# Fitting a nanobody to the Piso0_001636 protein

A surface that mixes oily side chains with charges and exposed backbone poses an awkward chemical problem. A binder gains by covering the oily parts, but pays for every polar group it strips of water and leaves without a partner. The Piso0_001636 protein of Pichia sorbitophila presented such a site, spread over strands, loops and a helix.

Target sequence, possibly one domain of the protein: MQESNRFSGKLSKEQVMQNLTDYNAWSSVEEHEACIQGKPTVILTGIPPKKLVGSDQEKQLEWVVPLDIARGELDVGEINCWFSEIERISGHRPGRITLGTQNDDSTIVYYFVHDGIVKPQRN

Starting nanobody (VHH): QVQLVESGGGLVQPGGSLRLSCAASRSISNALVMGWYRQAPGKERESVASHLIFSPPYYADSVKGRFTISRDNAKNTVYLQMNSLKPEDTAVYYCTTFLRGASGASWGQGTQVTVSS

The predicted pose of the binder on its target:
């Protein structure tokens, strides 16, 4: 397990963007600058070519968070920060986000994270 | 860099209706998000409705069934139809848009909606 998140020649966002576009046929994949817990990062948007789950619309905007962690430990506060930052950037808090995690072998694994599972204390 | 101008606010009785408009200074045809927020005195700003590209509209539970968001791309305008208004809908309503390529959402100056008997 690698605790240092290093980009060894290619950023995780670039690999996730390429995977979404070239291998999963997503359209309109775009990157957006973000800041999570003081760390500059990137969040992606895109439109899947078909429903990701049966209850989805035929086309809908999805938020994808690229992570360079083969086996990540995500705490409750960081997950809420992703949702809050997306709301700050876009003016809309989505009901779910997709994590795009890059493994050591450059494989991308996607996970859904739903808002409402993790709710930190409001201020 | 888009400028947003809200209009259509005012004073209305409970049970009444208002239609808010948000005119954008640029094309909104490819906007990723167009939305409405509101802020009542002493409260946090809250999302009311959002129109996402290719997605069904989102509505806050407190307005679902009463408010309808729509857009007219030819006029670069997004609308919020507010029916069955209640005193708790009293707030300044802000339009927001998130255009492709923008560094973040743009916000309007707001329009006051007051619902009182």
């Amino acid at each position: 397990m690698q605790e240092s998140n290093r980009f060894s020649g290619k950023l995780s966002k670039e690999q996730v963007m390429q995977n979404l576009t070239d291998y999963n046929a997503w359209s309109s994949v775009e990157e957006h600058e973000a800041c999570i817990q003081g760390k500059p990062t990137v969040i992606l948007t895109g439109i899947p070519p078909k429903k990701l789950v049966g209850s989805d619309q035929e086309k809908q905007l999805e938020w994808v968070v690229p992570l360079d962690i083969a086996r990540g430990e995500l705490d409750v506060g960081e997950i809420n920060c992703w949702f809050s930052e997306i709301e700050r950037i876009s003016g809309h808090r989505p009901g779910r986000i997709t994590l795009g995690t890059q493994n050591d072998d450059s494989t991308i694994v996607y996970y859904f994270v739903h808002d409402g599972i993790v709710k930190p204390q409001r201020n | 860099q888009v400028q947003l101008v809200e209009s259509g606010g005012g004073l209305v009785q409970p049970g009444g209706s208002l239609r808010l408009s948000c005119a954008a200074s640029r094309s909104i045809s490819n906007a990723l998000v167009m939305g409405w927020y509101r802020q009542a005195p002493g409260k946090e700003r809250e999302s009311v409705a959002s129109h996402l590209i290719f997605s069904p509209p989102y509505y806050a539970d407190s307005v679902k069934g009463r408010f309808t968001i729509s857009r007219d791309n030819a006029k670069n305008t997004v609308y919020l139809q507010m029916n069955s208004l209640k005193p708790e809908d009293t707030a300044v309503y802000y339009c927001t848009t998130f255009l492709r390529g923008a560094s973040g959402a743009s916000w309007g100056q707001g329009t006051q909606v007051t619902v009182s008997s």

All structures and binding effects here are model predictions, not experimental findings. Residues are numbered sequentially along each chain, not by an antibody scheme. Each mutant was made from the parent sequence, meaning the best design up to that point, and compared with it.

## CDR1 and CDR2 around target Leu61

The first mutation, L32W, replaced a CDR1 leucine that rested on target Leu61. Recognition of the target was predicted to continue about unaltered, and the mutation was set aside. The tryptophan also reached target Ser28 and Ile47, but binder Ile53 lost its contact with Leu61, which may have cancelled the gain.

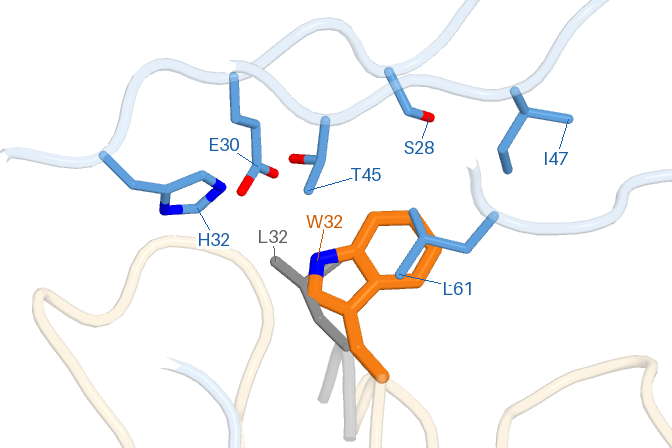
L32W near target Ser28, Ile47 and Leu61, with the old side chain gray, the new one orange and the target's residues blue. Throughout, dashed lines are the polar contacts of just the one model drawn; the description keeps to bonds found in a majority of the models.

L52Q and F54G came together in CDR2, where Leu52 lay against target His92 and Phe54 against target Ile47 and Lys59. This mutant was expected to bind more avidly and became the parent sequence. Gln52 kept His92, packed on target Leu61, and hydrogen-bonded to the Leu61 backbone and target Trp63. Gly54 only grazed the surface, and binder Pro56 and Tyr58 drew away, but binder Ile53 gained a backbone hydrogen bond to Leu61 and Val33 reached target Ser90. The glutamine may have satisfied polar groups that leucine could not, while glycine let the loop settle, though neither was tried alone.

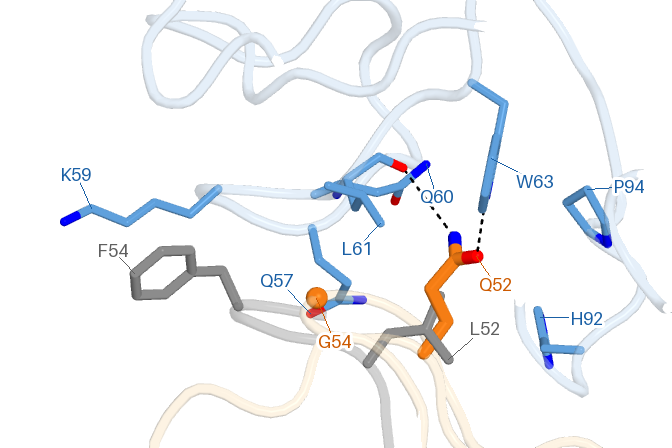
L52Q and F54G beside target Lys59, Leu61, Trp63 and His92.

## The face opposite target His92 and Trp63

S50H and Q52Y replaced the CDR2 serine that hydrogen-bonded to target His92 and the glutamine bonded to target Leu61 and Trp63. With these included, the binder was predicted to underperform the parent sequence by a wide margin. No reliable pose emerged. Two rings may have crowded this space, and tyrosine probably could not reproduce the amide's bonds.

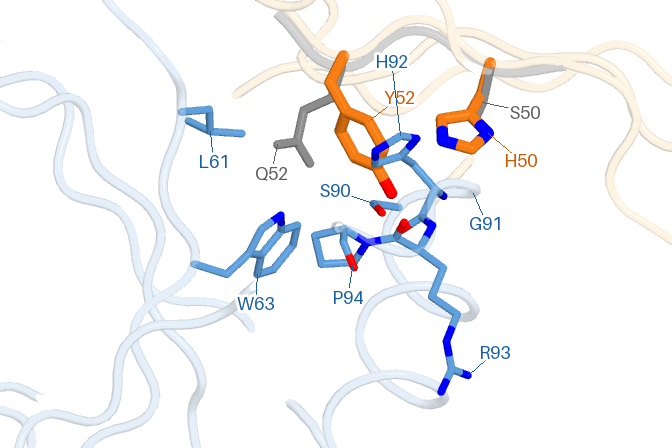
S50H and Q52Y, laid onto the earlier design's pose, near target Leu61, Trp63 and His92.

Y58W and F98A changed a CDR2 tyrosine that scarcely met target His92 and a CDR3 phenylalanine nestled among target His32, Trp63, Ile89 and Ser90. With both in place, modelled engagement was far worse, and the binder could not be placed with confidence. Alanine would leave that largely aromatic and aliphatic pocket unfilled, although the tryptophan may have shared the blame.

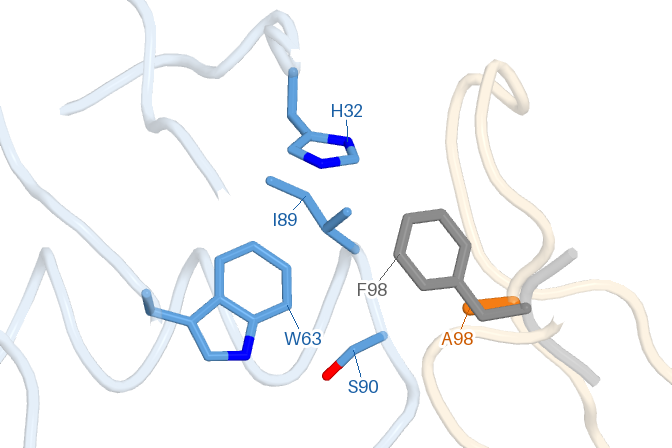
F98A among target His32, Trp63, Ile89 and Ser90.

G54D and F98Y altered the same phenylalanine and the glycine skimming target Gln57 to Gln60. Recognition was predicted to deteriorate sharply, with no trustworthy pose. Tyrosine may have pushed a hydroxyl into an oily pocket, or aspartate may have disturbed the CDR2 loop.

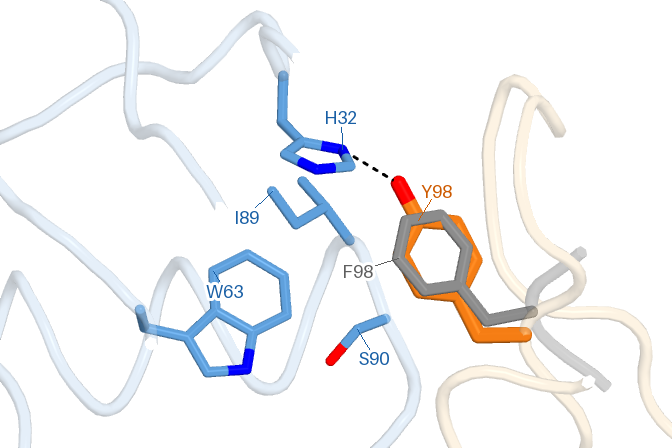
F98Y among target His32, Trp63, Ile89 and Ser90.

F98H alone exchanged the ring lying against target His32, Trp63, Ile89 and Ser90 for an imidazole. The mutant was expected to bind far less avidly than the parent sequence, and its pose was uncertain. This isolated the position: a smaller, more polar ring did not suffice, suggesting that phenylalanine's size and hydrophobicity mattered.

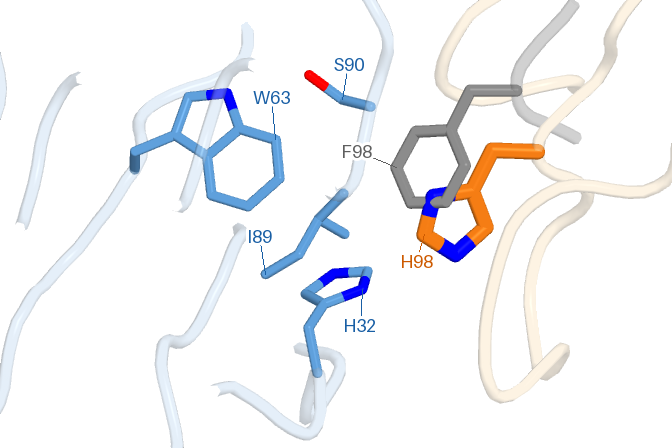
F98H among target His32, Trp63, Ile89 and Ser90.

V33I added one carbon to the CDR1 valine touching target Ser90 and His92. As long as it was included, the binder was predicted to underperform the parent sequence. Isoleucine kept His92 but lost Ser90, so the longer branch probably fitted less snugly.

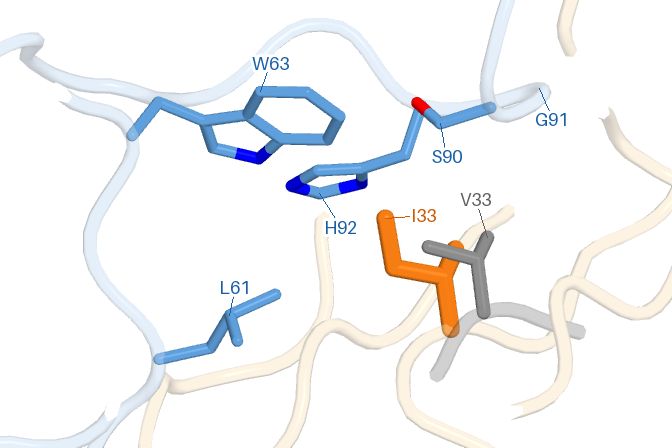
V33I beside target Ser90 and His92.

V33P and S50D replaced that valine and the serine bonded to target His92. With this pair, the target was engaged far worse in the model, and no dependable pose was found. Proline removes a backbone hydrogen-bond donor and aspartate brings a charge that is costly to bury, so either could have been responsible.

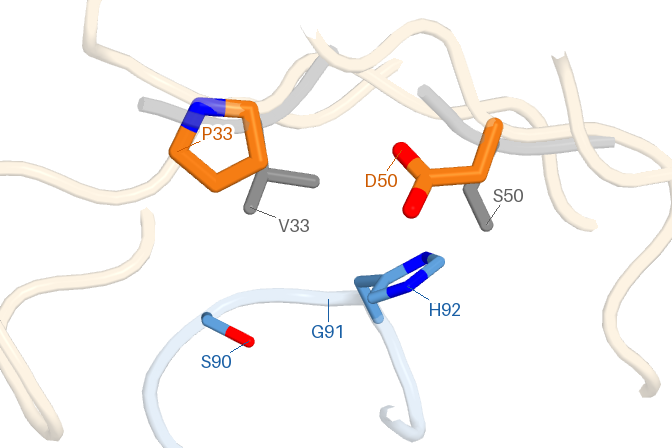
V33P and S50D, laid onto the earlier design's pose, near target Ser90, Gly91 and His92.

## The loops between target Glu30 and Lys59

G54E put an acidic side chain on the glycine that brushed target Gln57 to Gln60. Predicted recognition deteriorated greatly. Glu54 reached target Ile47, but binder Leu32 lost target Leu61, and binder Arg100 and Gly101 lost hydrogen bonds to target Ser28 and Glu30. Such scattered losses suggested that the whole binder had shifted, perhaps because the remodelled loop relied on glycine's flexibility.

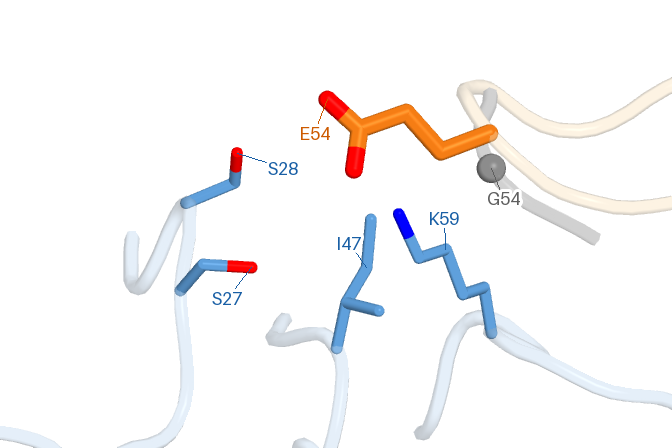
G54E near target Ser28, Ile47 and Lys59, with the old binder laid onto the new pose.

Q52N and F98T shortened the glutamine bonded to target Leu61 and Trp63 and removed the ring from the pocket by target Ile89. The mutant was expected to bind much less avidly, and no convincing pose emerged. Asparagine may have fallen short of its partners, but losing the phenylalanine could have been enough.

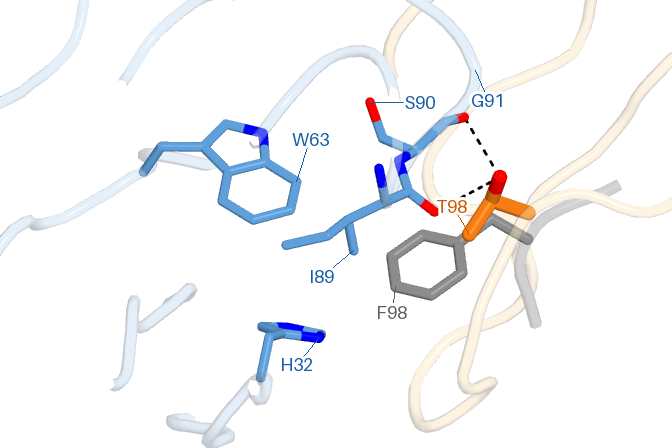
F98T among target His32, Trp63, Ile89 and Ser90.

L32W returned, now with R100P. Leu32 touched target Leu61, while Arg100 in CDR3 formed a salt bridge with target Glu30 and a hydrogen bond to target Ser28. This binder was predicted to outbind the parent sequence by a wide margin, and both mutations were carried forward. Trp32 spanned target Glu30, Thr45 and Leu61, while Pro100 hardly touched Glu30. Since L32W had been neutral in the starting design, its value may have depended on context. Proline could have stiffened CDR3 or cleared room for the indole, but its own share was not isolated.

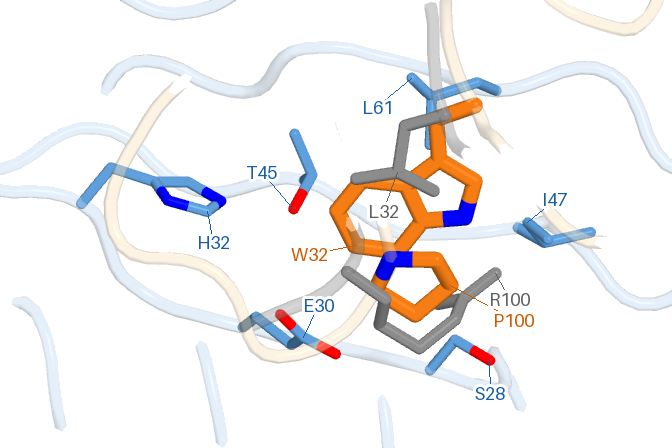
L32W and R100P near target Ser28, Glu30, Thr45 and Leu61.

I53L changed a CDR2 residue that packed on target Leu61 and hydrogen-bonded to it backbone to backbone. With leucine in place, modelled engagement was better, and this mutant became the parent sequence. The backbone bond survived, while the side chain now lay against target Lys59. Branching farther from the backbone probably suited the lysine's long hydrocarbon stem.

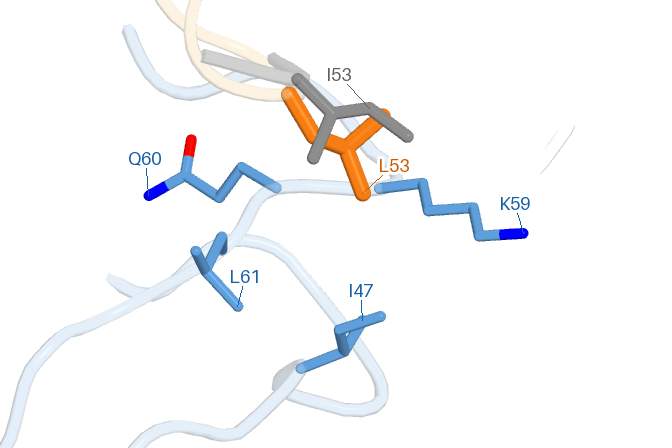
I53L beside target Lys59 and Leu61.

## Around target His92 and Leu61

S50E replaced the serine hydrogen-bonded to target His92. Recognition was predicted to deteriorate severely. Glu50 still bonded to His92, and binder Gln52 now did too, but Gln52 lost its bond to target Trp63 and binder Val33 left target Ser90. The longer, charged side chain seemed to have kept its own partner at its neighbors' expense.

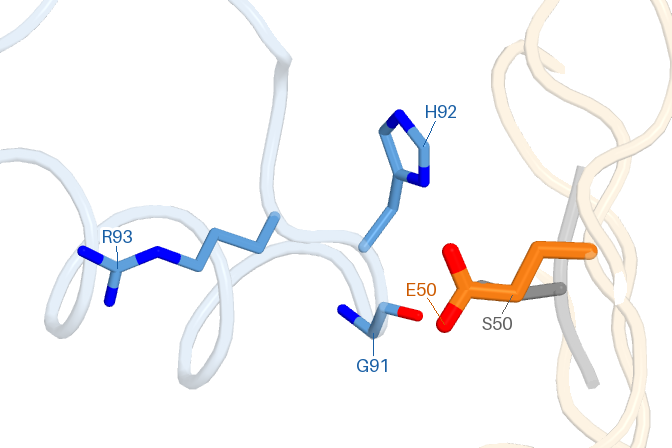
S50E beside target Gly91, His92 and Arg93.

W32Y and L53I altered the tryptophan covering target Glu30, Thr45 and Leu61 and the leucine on target Lys59. The mutant was expected to bind less avidly than the parent sequence. Tyr32 kept Leu61 and hydrogen-bonded to Glu30 but lost Thr45, while Ile53 moved back to Leu61. Undoing I53L might alone explain the decline, leaving tyrosine's effect unclear.

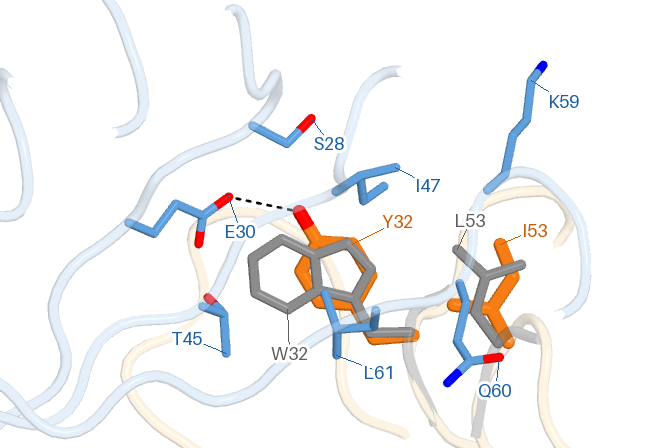
W32Y and L53I near target Glu30, Thr45, Lys59 and Leu61.

L53I was next paired with P100Y, replacing the leucine on target Lys59 and the proline that grazed target Glu30. With these included, the binder was predicted to underperform badly. Tyr100 packed on target Ser28 and Glu30, binder Trp32 slid from Glu30 and Thr45 to target Ile47, and Ile53 made only glancing contact. A bulky residue at position 100 may have competed with the tryptophan for space, adding to the cost of the reversion.

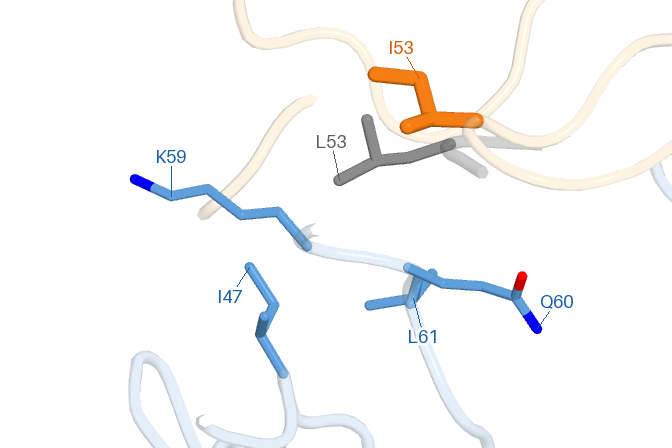
L53I near target Lys59, Gln60 and Leu61.

W32S and G54N removed the indole from target Glu30, Thr45 and Leu61 and added an amide where glycine skirted target Lys59. Modelled engagement was far worse than for the parent sequence. Asn54 packed on Lys59 and hydrogen-bonded to its backbone, but Ser32 scarcely reached Leu61. The new bond apparently could not repay the lost packing, and giving up glycine may have cost something too.

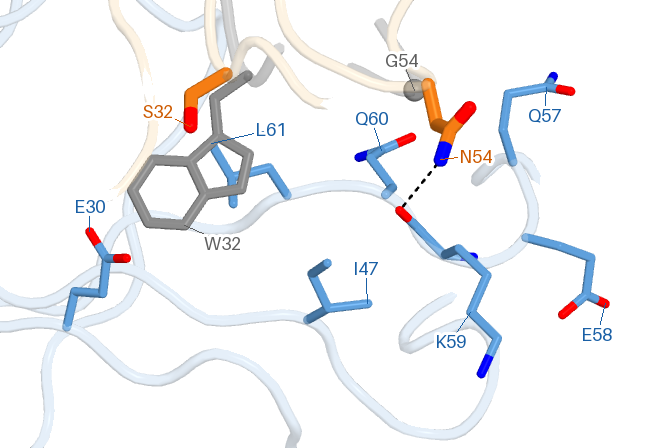
W32S and G54N near target Glu30, Lys59 and Leu61.

## CDR3 and the edges of the site

S50T and G101K changed the serine bonded to target His92 and a CDR3 glycine whose backbone bonded to target Glu30. Recognition was predicted to continue essentially unaltered, so the parent sequence stayed. Both bonds persisted, probably because threonine retained a small, neutral hydroxyl group and the bond at position 101 needed no particular side chain.

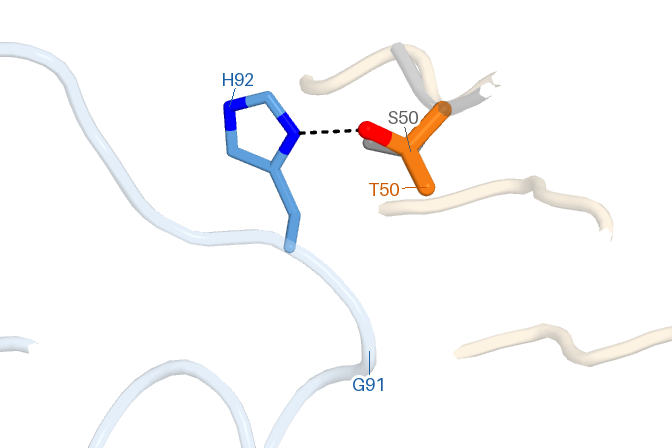
S50T beside target Gly91 and His92.

A102S added a hydroxyl to a CDR3 alanine at the fringe of target Glu30 and His32. The mutant was expected to bind about as avidly as the parent sequence and was not kept. Serine remained just as peripheral, presumably facing mostly water.

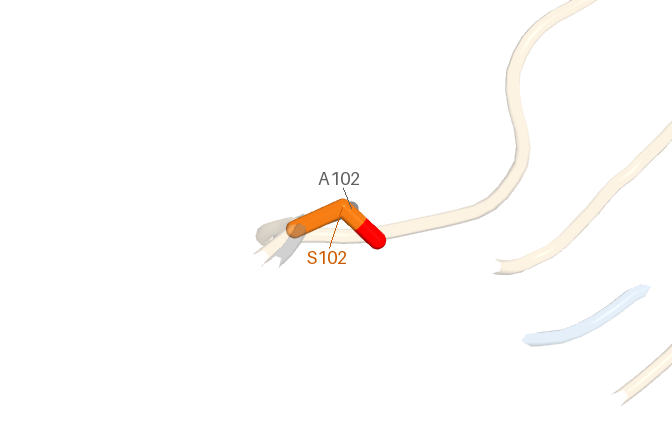
A102S, with no target residue close enough to be drawn.

W32L and G104E replaced the tryptophan on target Glu30, Thr45 and Leu61 and a CDR3 glycine that brushed target Ile89. This binder was predicted to underperform the parent sequence, and neither mutation was kept. Glu104 formed a salt bridge with target Arg88, but Leu32 touched only Leu61. An ion pair at the edge was probably worth less than the indole's packing, although the two effects were not separated.

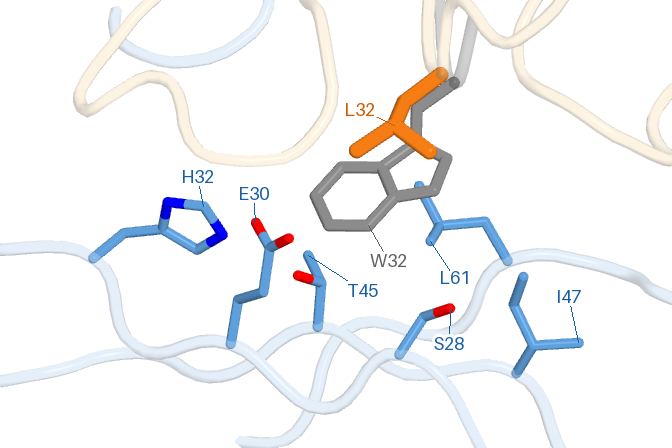
W32L near target Glu30, Thr45 and Leu61.

## What this target wants from a binder

The best design carried L32W, L52Q, I53L, F54G and R100P. It had a confidently modelled interface and was predicted to bind far better than the starting nanobody.

Its sequence was: QVQLVESGGGLVQPGGSLRLSCAASRSISNAWVMGWYRQAPGKERESVASHQLGSPPYYADSVKGRFTISRDNAKNTVYLQMNSLKPEDTAVYYCTTFLPGASGASWGQGTQVTVSS

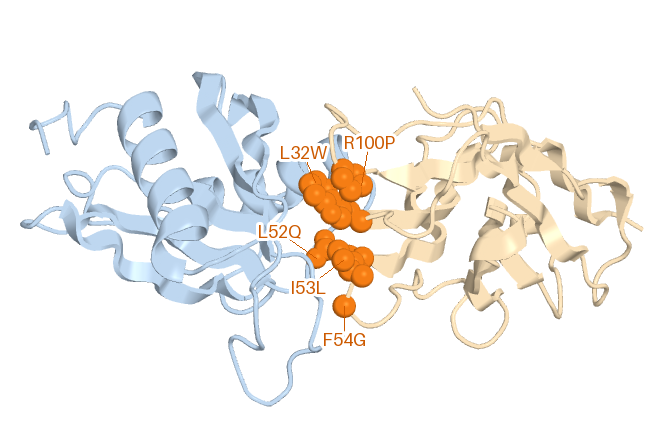
The whole final complex, with the target pale blue, the binder pale orange and the side chains that differ from the start shown as orange spheres.

The predictions favored a close-fitting hydrophobic framework of side chains: Phe98 among target His32, Trp63, Ile89 and Ser90, Val33 against target Ser90 and His92, and Leu53 along target Lys59. Trp32 across target Glu30, Thr45 and Leu61 was favored in company with the compact Pro100.

At polar sites they favored neutral partners: serine or threonine at position 50 for target His92, and Gln52, accompanied by Gly54, for target Trp63 and the Leu61 backbone. The design also held hydrogen bonds from binder Tyr37 to target Glu87 and Gly91, and from the binder's backbone at positions 53, 101 and 105 to target Leu61, Glu30 and Ile89. Positions 101 and 102 appeared tolerant of the changes tried.

The predictions argued against a smaller or more polar residue at position 98, glutamate at 50 or 54, and isoleucine at 33 or 53. With less certainty, they disfavored bulk at 100 beside Trp32. A new salt bridge or hydrogen bond was no reliable sign of progress when it came with lost packing.